Scientist: The target is a bacterial tail assembly chaperone, or possibly one domain of it: MSKVIDLGVLVKESLEFVVPNGDKFVIPGNISTIFTMKLSKYQQEIGELEDNEKAINTMKTMVLDILSLDKNQTVDMNYIDTNLDDLRFLKAIIESMMEHIRDISKDPN

The starting binder is a nanobody, numbered sequentially along its chain: QVQLQESGGGLVQAGGSLRLSCAASGSDLRSFFTTWYRQAPGKQREWVATMISKSLPIYASSVEGRFTLSRDNAKNTVYLQMNSLKPEDTAVYYCNLADPSGAYWGQGTQVTVSS

In silico complex, binder last:
């Protein structure tokens, strides 16, 4: 008899983004540690930049990577530039994703 | 171990100015998005402004043109300069640092704008 640890019970609820054009992206309730570290590195990079264009492009790259977590959607930089070229949208997506990652990490007990 | 100390709040007449400070210890502010929120009695917390990078602040529409964010990396401190204050700016102002690993809040500083 083996002891069973069901990792599926640790998967949290999904995060859903609704774009003004009506598109929806569903982000899973489990996020890899590699992805989390990638976001942290992007954020640290932005914090050290003095060039606004580079900071905005890095934010767009972060958003592209976040939205690409929805396996049922295909998204590229042209989509971001066309539909999400607004600093408030970019910030909201990034901030909501950071909160999602933190919520996944919380022990409910 | 990240700790935030907010300061600079107070009572001011409409049209006046205040400068809020958020001094961080235990980590470098550059590793975080630094955000000011405010909450008036009986209302939900409202986003005010976020420092994305040293030269890229983002403001809520209600404060744009009147409030200015700045960051002093040497002092590990973010400032919110609030000019042309209005009674509707009355609230407790909170500083927040956030990244994928953690979110840290100060205790808040009261801003009261009298007419």

Where do they meet?

Colleague: On a largely helical surface. The binder's F33 in CDR1 and P100 in CDR3 meet a hydrophobic patch around target M98. CDR2 contacts target I46, N52, M59, L87 and K91, while framework W47 and E64 engage target R88. All structures and outcomes here are computed predictions, untested by experiment.

Scientist: Would I to L at binder position 58 tighten or loosen the grip?

Colleague: Neither, the predictions suggest. This CDR2 leucine keeps isoleucine's contacts with target L87 and K91 and adds R88, to no evident benefit. The starting design remains the current lead.

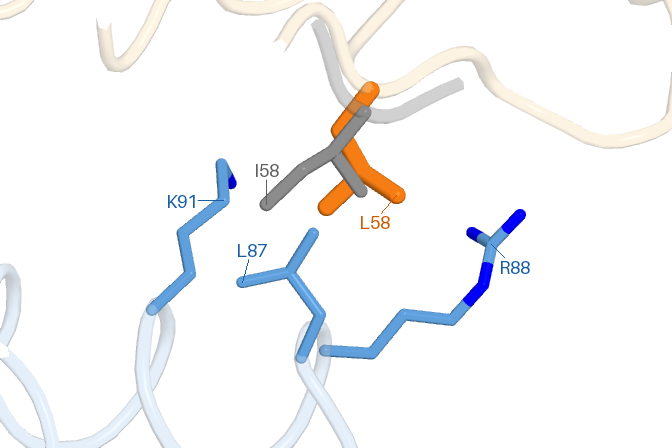
I to L at position 58, with the old side chain gray, the new one orange, and target L87, R88 and K91 blue. Throughout, dashed lines are the polar contacts of just the one model drawn; the discussion ignores those that don't recur across predictions.

Scientist: How would you classify D to F at position 99 together with P to L at position 100?

Colleague: Predicted binding is about unchanged. In CDR3, F99 keeps the backbone hydrogen bond to target R102 and leans against Q43. L100 trades target L39 for T36 and adds a backbone bond to Q43. Neither change is kept.

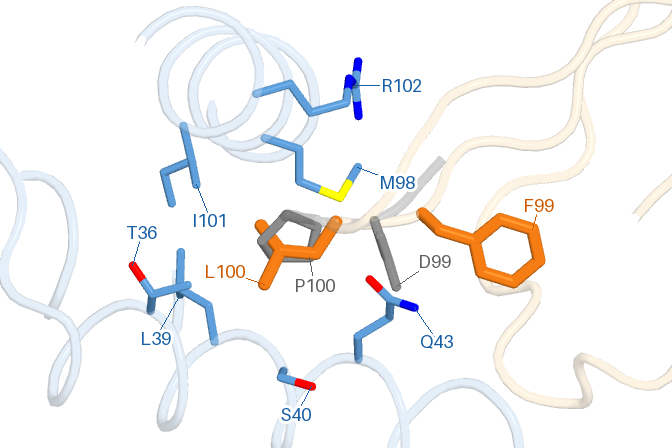
D to F at position 99 and P to L at position 100, with target residues including Q43, M98 and R102.

Scientist: In the model, does Y to F at position 59 tighten or loosen the complex?

Colleague: Neither, so the current lead stands. This CDR2 residue bonds to target R88 through its backbone, which probably makes the hydroxyl dispensable.

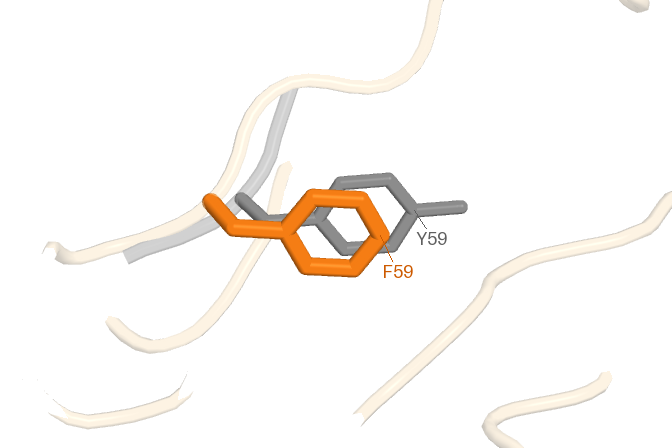
Y to F at position 59, with no target residue near enough to draw.

Scientist: Is P to F at position 100 likely to make the binder stickier?

Colleague: Yes, it is predicted to be stickier. Proline touches target L39, S40, M98 and I101. Phenylalanine gives up S40 but adds Q43, M62 and M97, suggesting that its large ring better fills this methionine-rich patch. This candidate becomes the current lead.

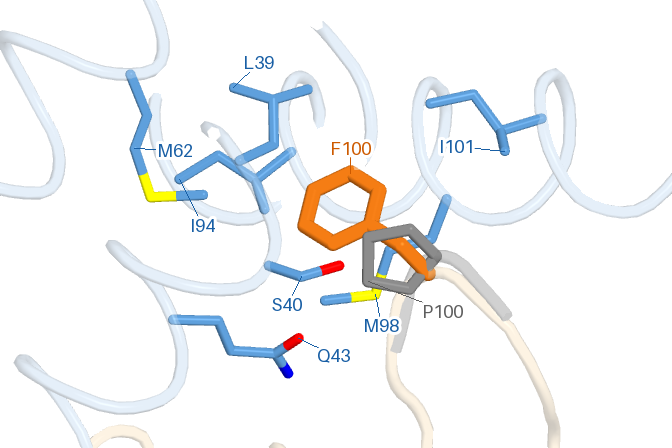
P to F at position 100, with target residues including L39, M62, M98 and I101.

Scientist: Would I to L at position 52 strengthen or weaken the hold?

Colleague: Neither is expected. Both isomers rest against target M59 and K91 from CDR2, so I52 stays.

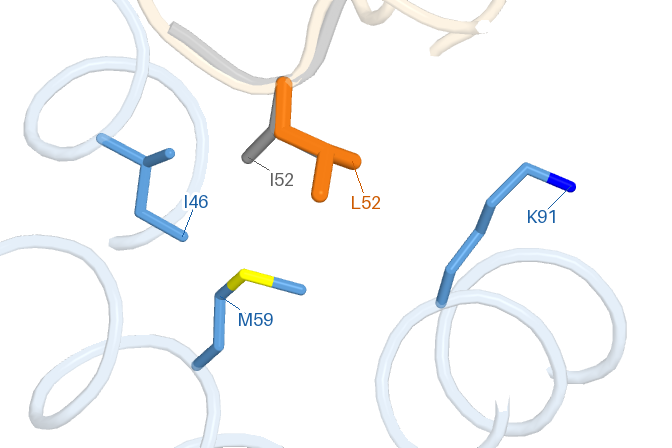
I to L at position 52, beside target I46, M59 and K91.

Scientist: Is binding increased, decreased or unchanged by F to L at position 100?

Colleague: Roughly unchanged, as computed. Leucine loses target M62 and M97 but keeps L39, M98 and I101, while binder F32 gains contacts nearby. A sizeable aliphatic group may serve about as well as a ring, though the earlier paired change with leucine is no better than the start. F100 stays.

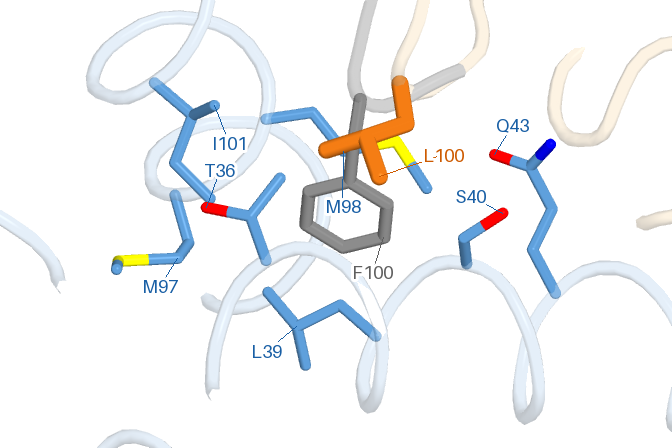
F to L at position 100, with target residues including L39, M97, M98 and I101.

Scientist: Does D to T at position 99 tighten or loosen the modelled complex?

Colleague: Neither. Threonine adds a contact with target Q43 and preserves the backbone bond to R102. Removing the charge seems insufficient to help, and the change is dropped.

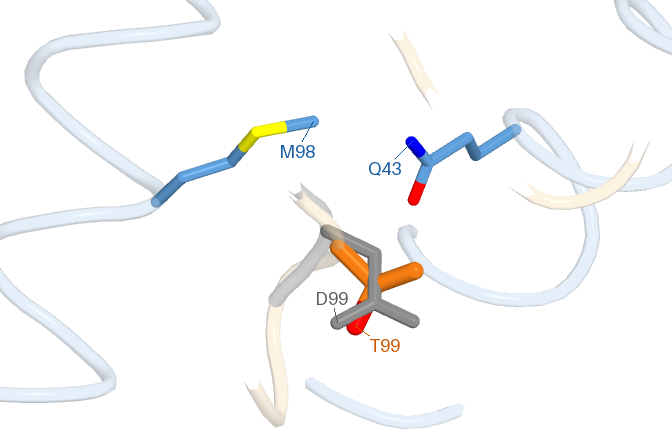
D to T at position 99, near target Q43 and M98.

Scientist: Should F to A at position 100 make the binder stickier?

Colleague: No, it is predicted to be less sticky. Of the ring's partners on the target, only I101 remains. A methyl group probably leaves the hydrophobic patch underfilled, so F100 is retained.

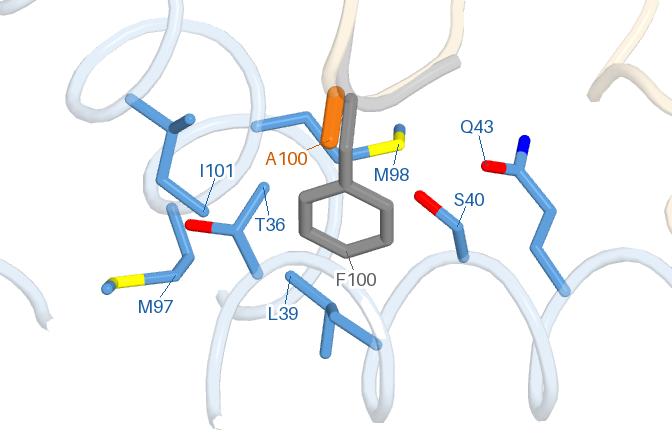
F to A at position 100, with target residues including L39, M98 and I101.

Scientist: Would D to N at position 99 tighten or loosen the grip?

Colleague: Tighten it, by prediction, and N99 joins the current lead. The neutral amide resembles aspartate in shape, and the backbone bond to target R102 persists. Binder F33 gains a contact with target E95, but the contacts don't clearly explain the improvement.

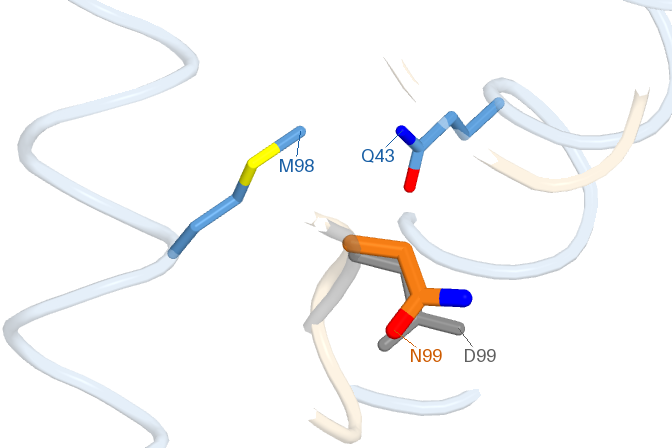
D to N at position 99, near target Q43 and M98.

Scientist: Classify the effect of R to S at position 30 combined with G to A at position 102.

Colleague: Predicted binding increases, and both changes carry forward. In CDR1, S30 keeps arginine's contact with target G47 and adds a hydrogen bond to E48. Binder K54 also settles against target E48 and L49, bonding backbone to backbone with L49. In CDR3, position 102 only grazes target R102 either way. The new contacts may explain the gain, but neither change can be credited alone.

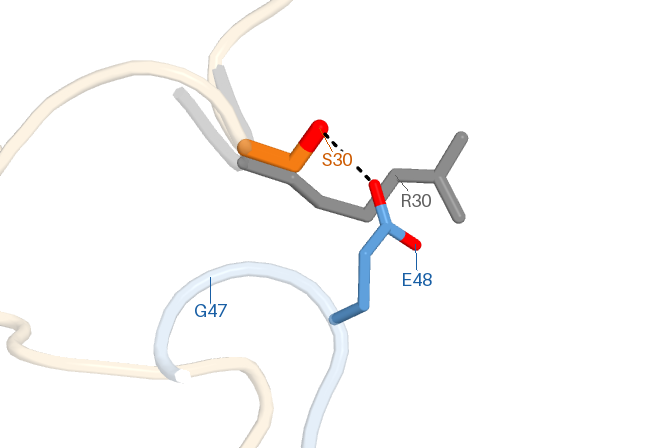
R to S at position 30, beside target G47 and E48.

Scientist: What happens to the modelled complex with F to D at position 33 plus S to D at position 53?

Colleague: It loosens greatly, and the candidate is discarded. In the current lead, F33 lies against target Q43, I94 and M98, and S53 against I46. With the aspartates, the binder cannot be placed reliably, so their contacts are unknown. Burying charges against hydrophobic residues is a plausible cost, but either change or both could be responsible.

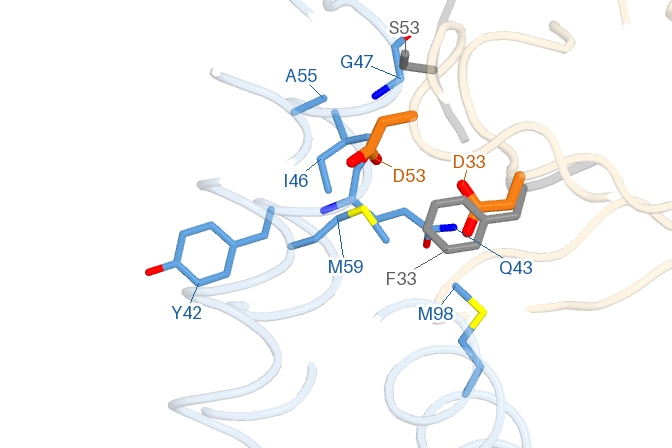
F to D at position 33 and S to D at position 53, laid onto the earlier pose near target Q43, I46, M59 and M98.

Scientist: Is S to L at position 101 likely to add stickiness?

Colleague: No, it is expected to stay similar. Serine skims target R102, and leucine merely brushes T36, S40 and R102. This CDR3 position seems to offer little surface to bury, and S101 stays.

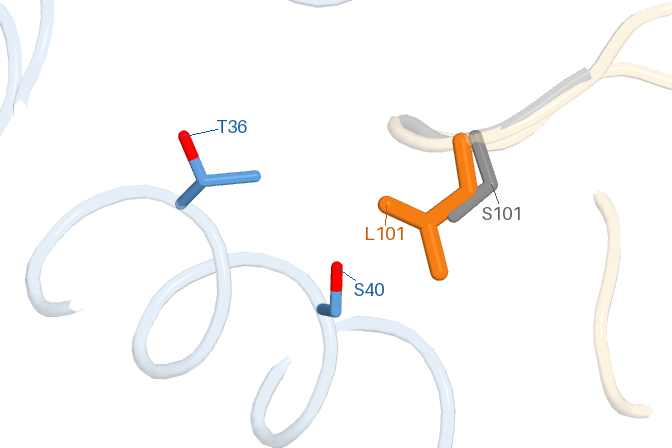
S to L at position 101, near target T36 and S40.

Scientist: Would S to N at position 55 firm up or relax the grip?

Colleague: Neither, in the prediction. Both polar residues hydrogen-bond from CDR2 to the backbone of target E50. Both also bond to target N52, asparagine through its own backbone. S55 remains.

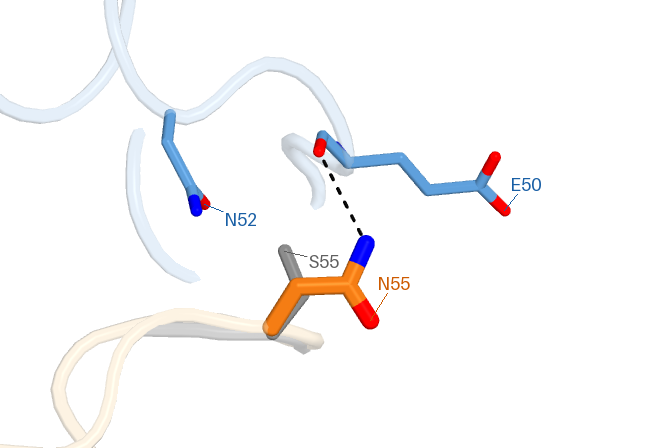
S to N at position 55, beside target E50 and N52.

Scientist: Does A to E at position 103 leave binding higher, lower or the same?

Colleague: About the same, as modelled. Alanine hardly reaches target R102, whereas glutamate lies against it and forms a salt bridge. The cost of shedding water may offset that attraction. The current lead keeps A103 in CDR3.

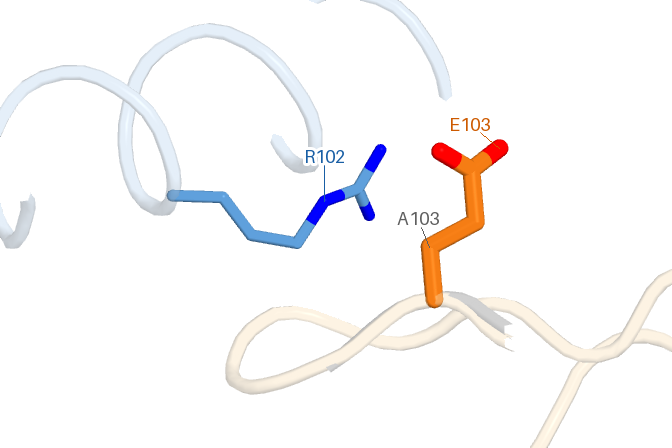
A to E at position 103, beside target R102.

Scientist: In the model, does F to W at position 33 tighten or loosen the complex?

Colleague: Neither. Tryptophan retains target Q43, I94 and M98 and extends to M59 and K91, while binder Y37 gains a hydrogen bond to target E95. Phenylalanine may already cover the surface that matters, and it stays.

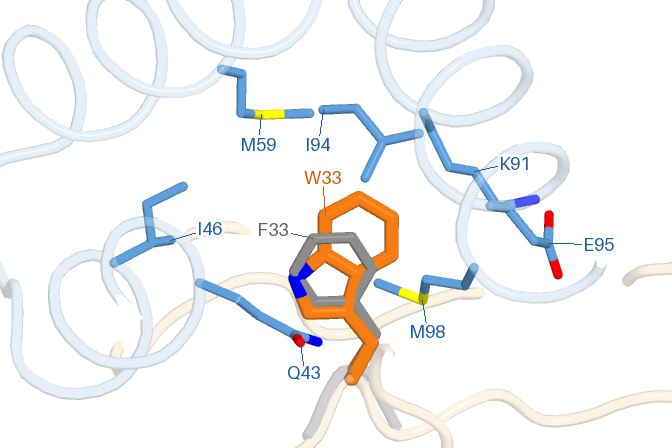
F to W at position 33, with target residues including Q43, M59, K91, I94 and M98.

Scientist: Is F to Y at position 32 likely to make the binder stickier?

Colleague: No, predicted binding is essentially unchanged. Either CDR1 ring only glances off target Q43, so the added hydroxyl apparently finds no useful partner. F32 is kept.

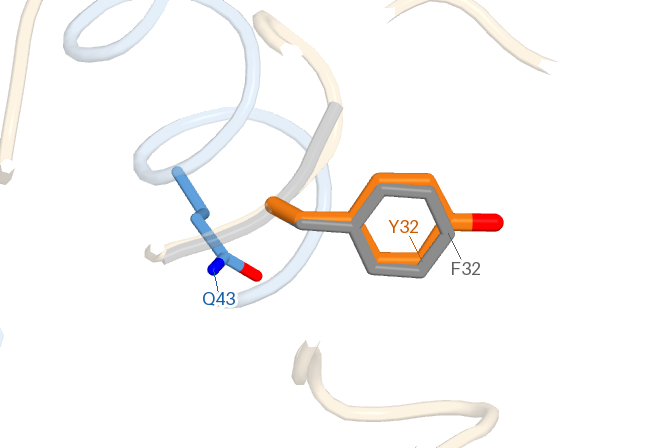
F to Y at position 32, near target Q43.

Scientist: Which candidate is best overall?

Colleague: The one with R to S at position 30, D to N at position 99, P to F at position 100 and G to A at position 102. Its interface is confidently modelled, and it is predicted to bind far better than the start: QVQLQESGGGLVQAGGSLRLSCAASGSDLSSFFTTWYRQAPGKQREWVATMISKSLPIYASSVEGRFTLSRDNAKNTVYLQMNSLKPEDTAVYYCNLANFSAAYWGQGTQVTVSS

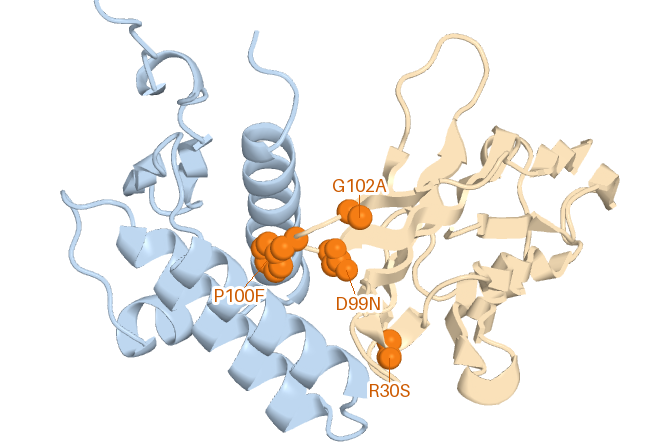
The final complex, with the target pale blue, the binder pale orange and the changed side chains as orange spheres.

Scientist: So what does this target want from a binder?

Colleague: The predictions favor a bulky hydrophobic residue at binder position 100, facing target L39, M98 and I101, with phenylalanine and leucine comparable. Either phenylalanine or tryptophan suits position 33, against target I94 and M98. Asparagine is favored at 99, as is the pair S30 and A102.

Around these, the binder's hydrophobic I52, L56 and I58 supply packing, polar K54 and S55 bond to the target's E48 to N52 stretch, and W47 and E64 hold target R88. Extra bulk at 101 or a salt bridge from 103 brings no predicted gain. The predictions argue against shrinking position 100 to alanine, and most strongly against placing aspartates at 33 and 53 together.